# Designing a minibinder for a gamma-glutamylcyclotransferase family protein

The target is a gamma-glutamylcyclotransferase family protein from Bacillaceae.

Target sequence: MHKVFVYGTLRKGGANEHYLKGATCISNRCWTYGELHDTGLGYPAIKEHPSTKVFGEIYVVDDDQLKLVDELEDYEEGGENNLYDRIKRTVYTNEGETEVFVYLGKNPLFEKSNLIESGDWMTYLQGE

Starting binder sequence: QEEEDEEEDEENKEMLKILIYKQIKRMRKHVKNPDFSVKLEELDFLLKKADDLEDVEDVLEELQQLVQDFKEENGNEEAFKKFFPAF

Predicted structure:
């Protein structure tokens, strides 16, 4: 079983929430350090940054579900053409810190991106 | 020095081309409107002809505009949802 931090279309109410059907949500309001960017391509990405916050949720997934999420992201472990890196990071919840998988965007995703100052994709979509 | 800068620029160009290619591929799978399909084919052609980073960046800007146009016409639903990586 793996913990995964989701901050974009996989979030509750997001376009792809159905891919996490049956997975346990252990936190529906948590955050990690980084900058949230709108890629302009219909989805967000986290850019490394030491002091800003990105808000999201934590789901517990098995190996099969993690593989489905990776395939949906076109992420291959050890792959050379990945647009995101899957890395373990500290995520902060009301109950404390935990280490979970976070997908960080790679450089090309930020070429013509826009900073989401709130760090919250779902709020950002409502204010479009 | 200069070789490192040229390699870095070439790597950035290649990664950006991969981003654009993947996005076009996703959109072509789900777009049914022939006007959008034609625009996607034009962008694919322009991407293949792009020589430098600026050309590739121009294609990216046009692709971003096309995504916005599609969202404005079809923003509520199923086809738009299929464009995305999930996170």
């Amino acid at each position: 079983m793996h913990k995964v931090f989701v901050y974009g279309t996989l979030r509750k109410g997001g376009a792809n929430e159905h891919y996490l059907k049956g997975a346990t949500c252990i936190s529906n309001r948590c955050w990690t350090y980084g900058e949230l960017h709108d890629t302009g391509l219909g989805y967000p990405a986290i850019k490394e940054h030491p002091s800003t916050k990105v808000f999201g949720e934590i789901y517990v997934v098995d190996d099969d579900q993690l593989k489905l999420v990776d395939e949906l992201e076109d992420y291959e472990e050890g792959g050379e053409n990945n647009l995101y890196d899957r890395i373990k990071r500290t995520v902060y919840t009301n109950e404390g810190e935990t280490e979970v998988f976070v997908y960080l965007g790679k450089n090309p995703l930020f070429e013509k991106s826009n900073l989401i100052e709130s760090g919250d994709w779902m709020t950002y979509l409502q204010g479009e | 020095q200069e070789e490192e800068d040229e390699e870095e620029d070439e790597e950035n160009k290649e990664m950006l081309k991969i981003l654009i290619y993947k996005q076009i591929k996703r959109m072509r799978k789900h777009v049914k409107n022939p006007d959008f399909s034609v625009k996607l084919e034009e962008l694919d052609f322009l991407l293949k002809k792009a020589d430098d980073l600026e050309d590739v960046e121009d294609v990216l800007e046009e692709l971003q505009q096309l995504v916005q146009d599609f969202k404005e016409e079809n923003g509520n639903e199923e086809a738009f949802k299929k464009f995305f990586p999930a996170f």

All structures and binding outcomes here are computational estimates, and none has been measured.

1. Do Glu61→His, Gln64→Leu and Phe87→His improve the fit to the target? Binder Glu61 forms a salt bridge with target Lys112, Gln64 hydrogen-bonds to the target backbone at Thr39 and Lys112, and the terminal Phe87 lies against target Tyr7, Glu73, Tyr84 and Tyr103. No, predicted binding is about the same, so the starting design remains the incumbent, the best so far. His61 lets go, Leu64 trades hydrogen bonds for packing, and His87 hydrogen-bonds to the side chains of target Glu73 and Tyr84. Gains and losses may cancel.

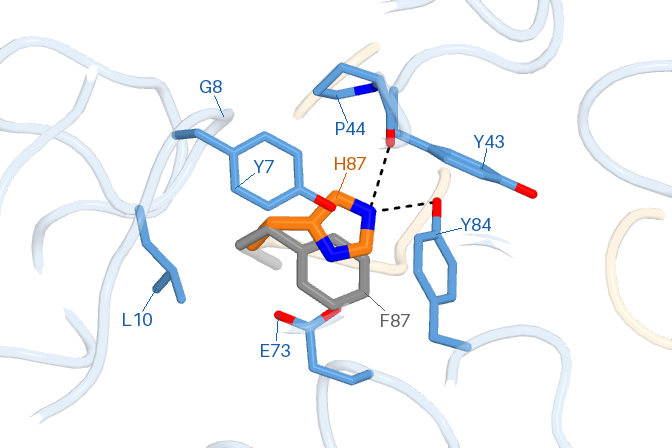
Phe87→His near target Tyr7, Glu73 and Tyr84, with the old side chain gray, the new one orange and target residues blue. In every panel, a dashed line is a polar contact in that particular model; the text goes by what most predictions agree on, which may be fewer bonds.

2. Could Glu61→Gln and Gln64→Arg weaken the predicted interaction? Both sit on the binder's third helix, holding target Lys112 by its charge and its backbone respectively. Yes, the model suggests they do. Gln61 hardly reaches Lys112, while Arg64 keeps the bond to target Thr39 but switches its other backbone partner to Glu111. Removing a negative charge and adding a positive one may be unfavorable beside a lysine.

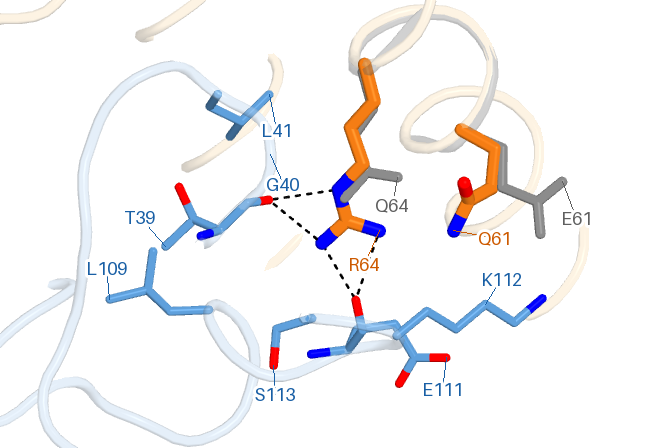
Gln64→Arg and Glu61→Gln with target Thr39, Glu111 and Lys112.

3. Consider Leu16→Phe and Ala86→Phe. Leu16, on the first helix, touches target Pro108 and Glu111, and Ala86, in the tail, nestles against target Leu10, Asn16 and Leu72. Do they raise, lower or preserve binding? They lower it, by prediction. Phe16 keeps the same partners, but Phe86 lies against target Tyr43, Glu73 and Tyr84 instead, and binder Pro85 loses its backbone bond to target Thr9. The ring probably cannot fit where the methyl group does.

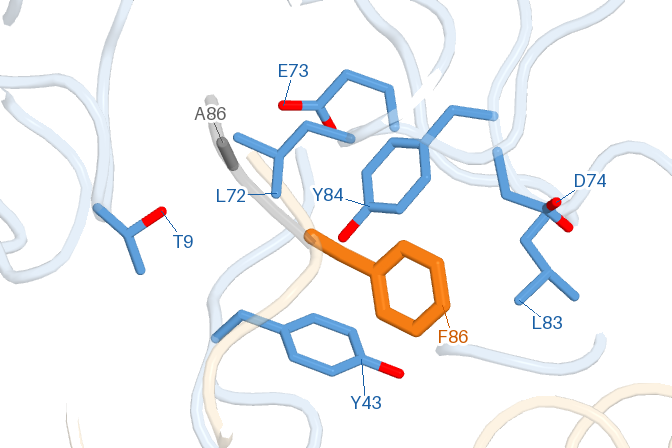
Ala86→Phe with target Thr9, Tyr43, Glu73 and Tyr84.

4. Is a candidate with Glu61→Ala and Leu63→Phe worse than the incumbent? Glu61 pairs with target Lys112, and Leu63 rests on target Leu41. Yes, it is predicted to be far worse. Both new residues touch the same partners, but the salt bridge is gone and binder Gln23 loses its hold on Leu41. Since candidate 1 tolerates losing that bridge, crowding around Leu41 is the likelier cause.

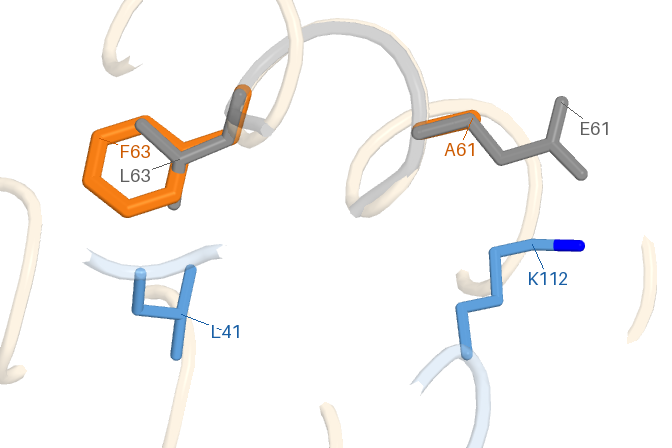
Glu61→Ala and Leu63→Phe with target Leu41 and Lys112.

5. Do Met15→Val and Gln64→Lys make the surfaces more complementary? Met15 leans on target Pro108, and Gln64 bonds to the backbone of target Thr39 and Lys112. No, computed binding worsens. Val15 still reaches Pro108, while Lys64 behaves like the earlier arginine: its bond moves to target Glu111, and binder Leu60 loses contact with Lys112. The repetition suggests that a long, positive side chain suits position 64 poorly.

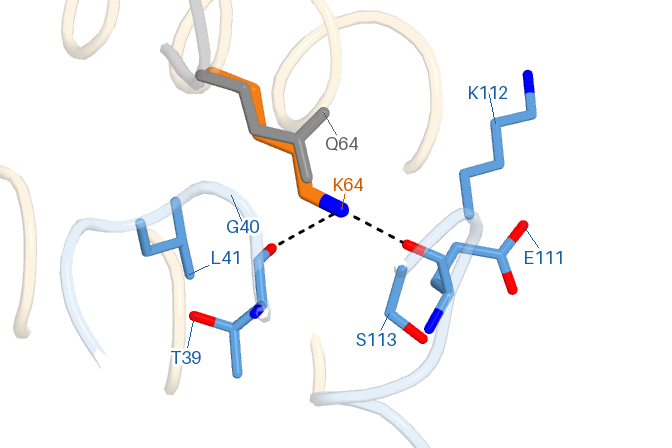
Gln64→Lys with target Thr39, Gly40, Glu111 and Lys112.

6. Might Phe84→Ala and Ala86→Gln loosen the complex? Binder Phe84 covers target Thr9 and Leu41 through Tyr43, while Ala86 sits by target Leu10, Asn16 and Leu72. Probably not; predicted binding stays similar, and the incumbent stands. Ala84 only grazes the target, Gln86 rests on target Glu73, and binder Phe87 picks up target Val69. The tail may be flexible enough to compensate for the missing ring.

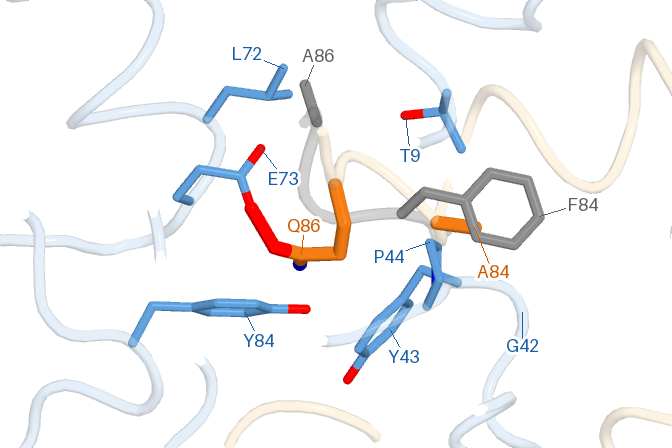
Ala86→Gln and Phe84→Ala with target Thr9, Tyr43 and Glu73.

7. Take Glu77→Pro, Pro85→Arg and Phe87→Ser. Glu77 has no steady partner, Pro85 lies on target Tyr43 and Glu73, and Phe87 sits against target Tyr7 and Tyr84 while pairing its backbone with target Gly8 through Leu10. Does binding rise, fall or hold? It is predicted to rise, and this candidate becomes the incumbent. Arg85 hydrogen-bonds to Tyr43 and forms a salt bridge with target Asp74. Ser87 bonds to Glu73, Tyr84 and the backbone of Tyr7 and Gly8, while Pro77 just brushes target Ala15. The tail's new polar contacts plausibly help, though no substitution can be credited alone.

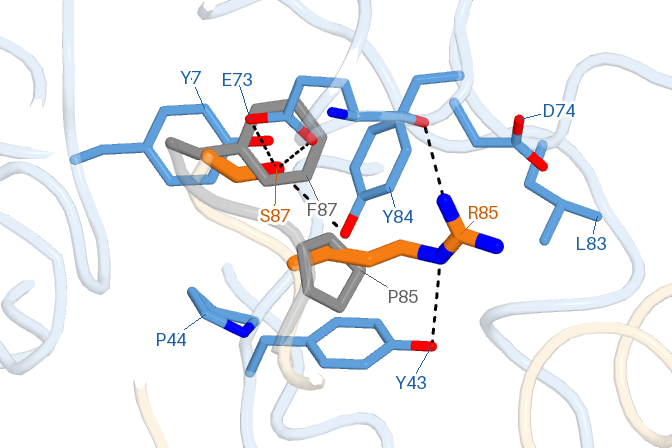
Phe87→Ser and Pro85→Arg with target Tyr7, Tyr43, Glu73, Asp74 and Tyr84.

8. Is a candidate with Leu19→Tyr and Lys22→Ser predicted to bind less well than the incumbent? Binder Leu19 occupies a hydrophobic patch of target Leu41, Leu83, Pro108 and Leu109, and Lys22 bonds to target Asp74 and the backbone of target Asn81. Yes, it is modelled as worse. Tyr19 keeps the patch, but Ser22 is too short for either bond. Binder Arg26 pairs with Asp74 instead, apparently without making up for the lost lysine or the bulkier ring.

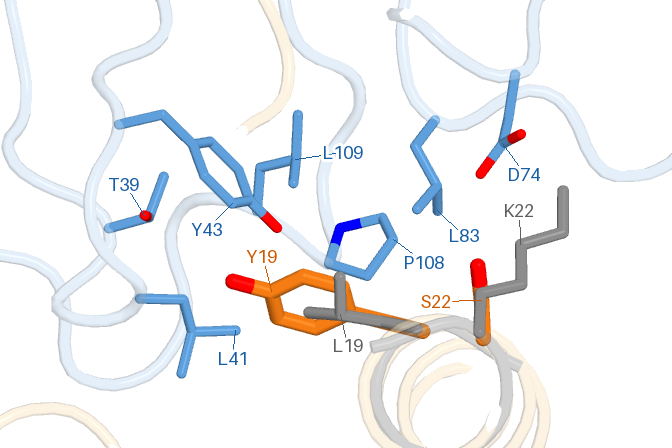
Leu19→Tyr and Lys22→Ser with target Leu41, Asp74, Leu83 and Pro108.

9. Do Gln23→Asp and Ala86→Gly improve the interface? Gln23 hydrogen-bonds to target Tyr43 and the backbone of Leu41, and Ala86 touches target Leu10 and Leu72. Yes, predicted binding improves, and both substitutions are carried forward. Asp23 keeps the bond to Tyr43, and Gly86 makes backbone hydrogen bonds with target Thr9 and Glu73. Binder Arg26 also gains target Leu72, and binder Lys82 bonds to target Asn16. With no side chain, glycine may let the tail settle closer.

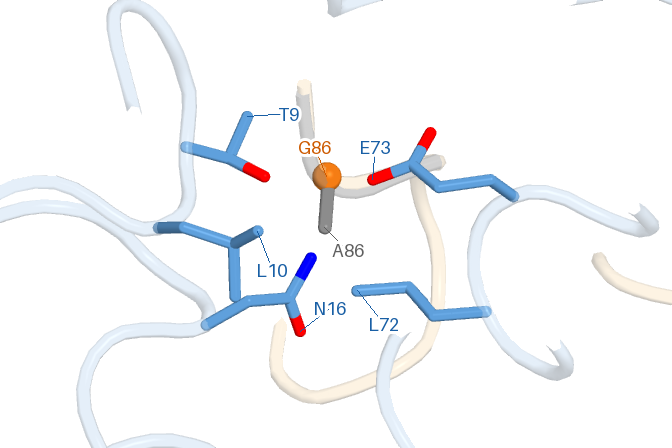
Ala86→Gly with target Thr9, Leu10, Leu72 and Glu73.

10. Could Leu60→Phe and Phe80→Ile weaken computed binding? Leu60 lies between target Leu41, Glu111 and Lys112, whereas Phe80 only skims target Ala15 and Asn16. Yes, that is the prediction. Phe60 loses Glu111, Ile80 makes no lasting contact, and the recently gained contacts of binder Arg26 and Lys82 disappear. A rigid ring at position 60 may shift how the binder sits.

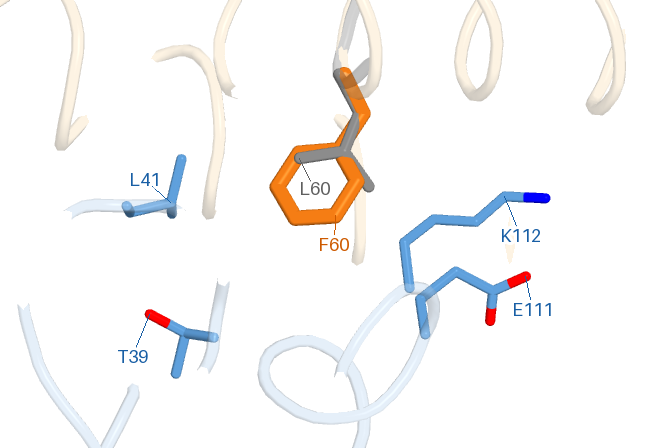
Leu60→Phe with target Leu41, Glu111 and Lys112.

11. Consider Lys82→Gly, Arg85→Pro and Gly86→Ala. Binder Lys82 contacts target Asn16 and Tyr19, Arg85 contacts target Thr9, Tyr43 and Leu83, and Gly86 bonds to target Thr9 and Glu73. Is binding raised, lowered or preserved? It is lowered in the model. Gly82 barely reaches the target, Pro85 gives up Leu83 and the hydrogen bond to Tyr43, and Ala86 exchanges backbone bonds for packing. Two of these substitutions restore starting residues, which supports the value of the revised tail.

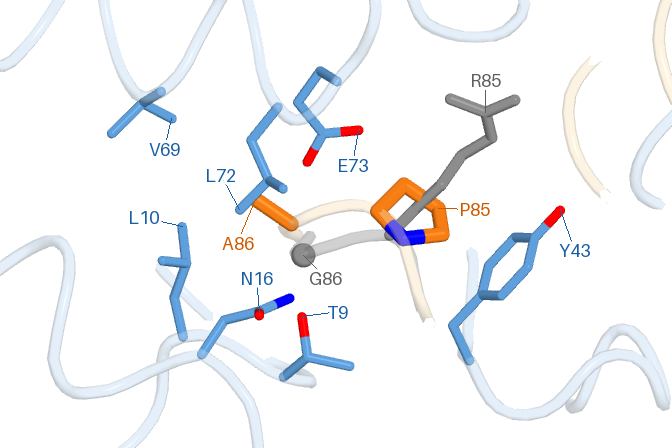
Arg85→Pro and Gly86→Ala with target Thr9, Leu10, Tyr43 and Glu73.

12. Is the Phe80→Gln and Lys81→Gln candidate expected to be a poorer binder than the incumbent? Phe80 skims target Ala15 and Asn16, and Lys81 rests on target His18. No, it is predicted to be better and takes over as incumbent. Gln81 adds a hydrogen bond to His18, Gln80 stays peripheral, and binder Arg85 swaps its bond to target Tyr43 for one to the backbone of Leu72. An amide, able to donate or accept, is a plausible match for histidine.

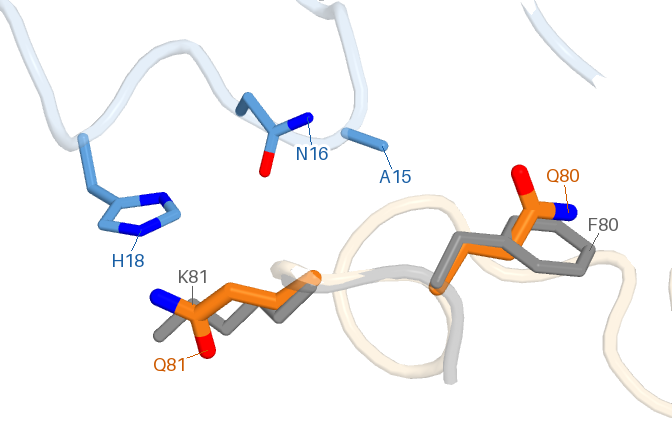
Lys81→Gln and Phe80→Gln with target Ala15, Asn16 and His18.

13. Do Ile18→Val, Leu60→Tyr and Gly86→Phe give a better fit? Binder Ile18 touches target Asn81, Leu60 touches target Leu41, Glu111 and Lys112, and Gly86 bonds to target Thr9 and Glu73. No, computed binding is much worse. Val18 keeps its partner and Tyr60 bonds to the backbone of target Thr39, but Phe86 loses the glycine's bonds and scarcely meets the target. As in candidate 3, a ring here seems to displace the tail.

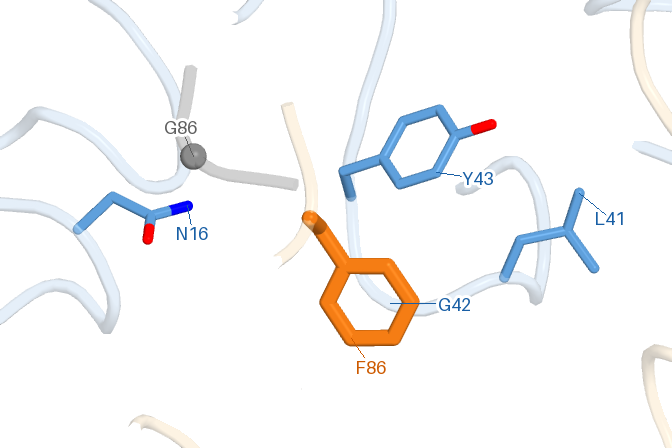
Gly86→Phe with target Asn16, Gly42 and Tyr43, the old binder laid onto the new pose.

14. Could Leu63→Ile and Gln81→Tyr impair the interaction? Leu63 rests on target Leu41, and binder Gln81 hydrogen-bonds to target His18. Yes, they are expected to weaken it greatly. Ile63 still touches Leu41, but Tyr81 leaves His18, binder Lys82 loses its bond to target Asn16, and Lys22 loses its salt bridge to target Asp74. Either the larger ring or isoleucine's different branching could be unsettling the pose.

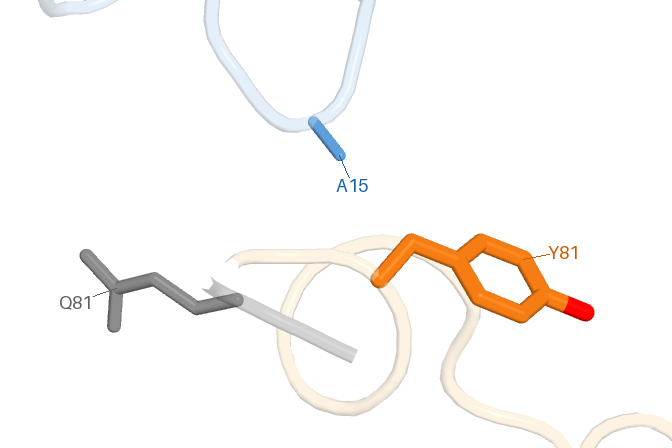
Gln81→Tyr with target Ala15, the old binder laid onto the new pose.

15. Take Glu6→Pro and Asn12→Arg, both early in the first helix and without steady target contacts. Do they raise, lower or preserve binding? They roughly preserve it in the prediction, and neither is kept. Pro6 stays clear of the target, while Arg12 forms a salt bridge with target Glu111. An ion pair at the rim may add little because water competes for both charges.

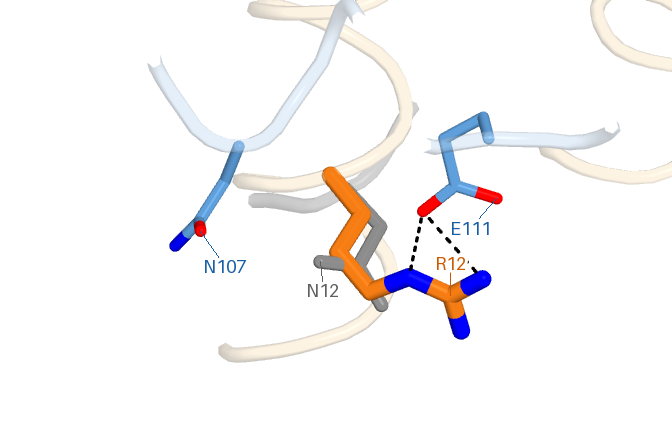
Asn12→Arg with target Asn107 and Glu111.

16. Does a candidate with Ile18→Lys, Leu60→Phe and Pro77→Ala fall behind the incumbent? Binder Ile18 touches target Asn81, Leu60 sits among target Leu41, Glu111 and Lys112, and Pro77 brushes target Gly13 through Ala15. Yes, its predicted binding is far worse. Lys18 gains a salt bridge to target Asp74, but Phe60 loses Lys112 and Ala77 drifts clear. Every candidate with an aromatic at position 60 has fared poorly, suggesting a shape mismatch, though other substitutions always accompany it.

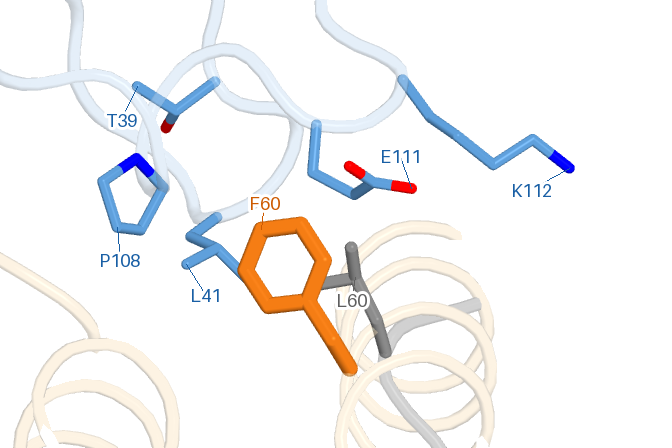
Leu60→Phe with target Leu41, Pro108, Glu111 and Lys112.

17. Do Met15→Thr, Lys22→Asn and Lys71→Met improve complementarity? Met15 leans on target Pro108, while Lys22 and Lys71 form salt bridges with target Asp74 and Glu128 respectively. No, modelled binding drops sharply. Thr15 retains Pro108, but both bridges vanish, and binder Arg85 pairs with Asp74 instead. Together with candidate 8, this suggests that position 22 needs lysine's reach and charge.

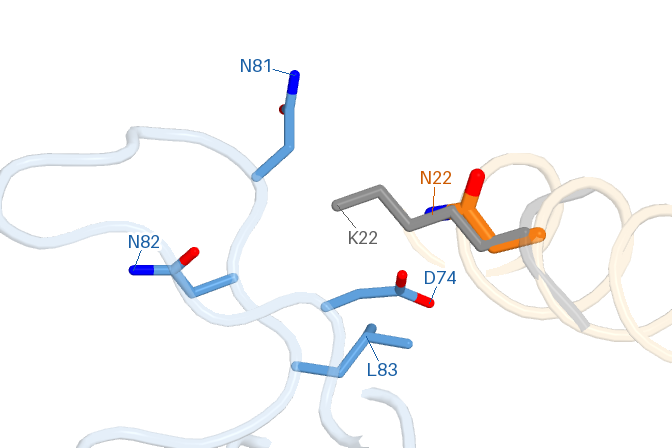
Lys22→Asn with target Asp74, Asn81 and Leu83.

18. Might Gln64→Trp and Arg85→Tyr weaken the modelled hold on the target? Gln64 bonds to the backbone of target Thr39 and Lys112, and Arg85 bonds to target Thr9 and Leu72 while lying along Tyr43 and Leu83. Yes, the predicted loss is large. Trp64 touches target Gly40 and Lys112 without hydrogen bonding, and Tyr85 makes only glancing contacts. Bulky rings probably cannot reproduce the bonds of these slender, flexible side chains.

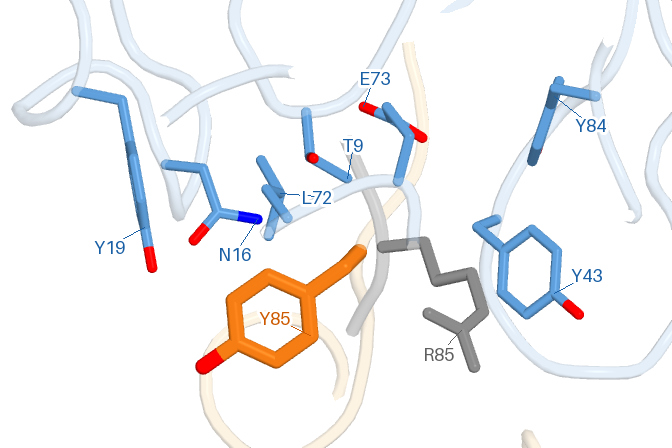
Arg85→Tyr with target Thr9, Asn16, Tyr43 and Leu72.

19. Consider Asp23→Leu and Leu63→Ala. Asp23 hydrogen-bonds to target Tyr43, and Leu63 rests on target Leu41. Does binding go up, go down or stay level? It goes far down, by prediction. Leu23 cannot make that bond, both new residues barely reach Leu41, and binder Gln81 and Lys82 lose their bonds to target His18 and Asn16. Losing a polar anchor and hydrophobic packing together likely loosens the wider interface.

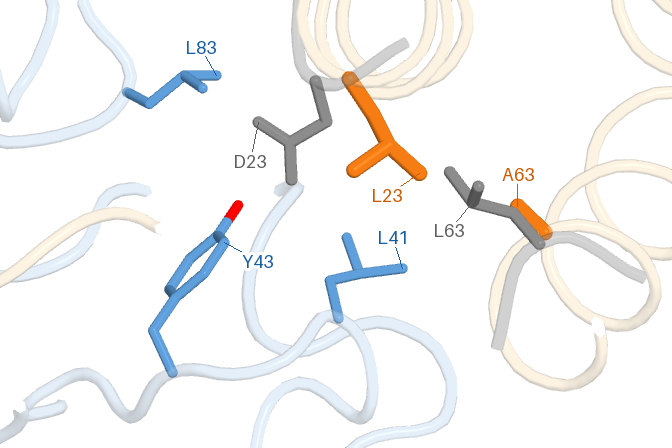
Asp23→Leu and Leu63→Ala with target Leu41, Tyr43 and Leu83.

The best design overall is candidate 12, which has a confidently modelled interface and is predicted to bind far better than the start. It carries Gln23→Asp, Glu77→Pro, Phe80→Gln, Lys81→Gln, Pro85→Arg, Ala86→Gly and Phe87→Ser.

Final binder sequence: QEEEDEEEDEENKEMLKILIYKDIKRMRKHVKNPDFSVKLEELDFLLKKADDLEDVEDVLEELQQLVQDFKEENGNPEAQQKFFRGS

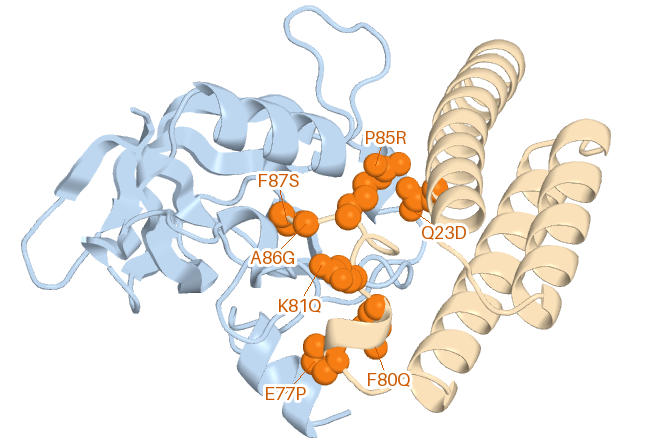
The whole final complex, with the target pale blue, the binder pale orange and side chains that differ from the start as orange spheres.

What does this target want from a binder? Because substitutions come in groups, the preferences at single positions are inferences. The predictions favor aliphatic packing around target Leu41, supplied by binder Leu19, Leu60, Leu63 and Val67. Around that center they favor well-placed polar groups: binder Lys22 for target Asp74, Asp23 for target Tyr43, Gln64 for the backbone of target Thr39 and Lys112, and Gln81 for target His18. In the tail they favor a long, flexible Arg85 followed by the small Gly86 and Ser87, which hydrogen-bond with target Tyr7 through Thr9, Glu73 and Tyr84.

The predictions disfavor aromatic rings at binder positions 60, 85 and 86, positive charge or great bulk at 64, and shorter, neutral side chains at 22. Every replacement tried for Leu63, whether larger, smaller or differently branched, comes with a large predicted loss. An extra salt bridge at the rim brings no clear computed gain.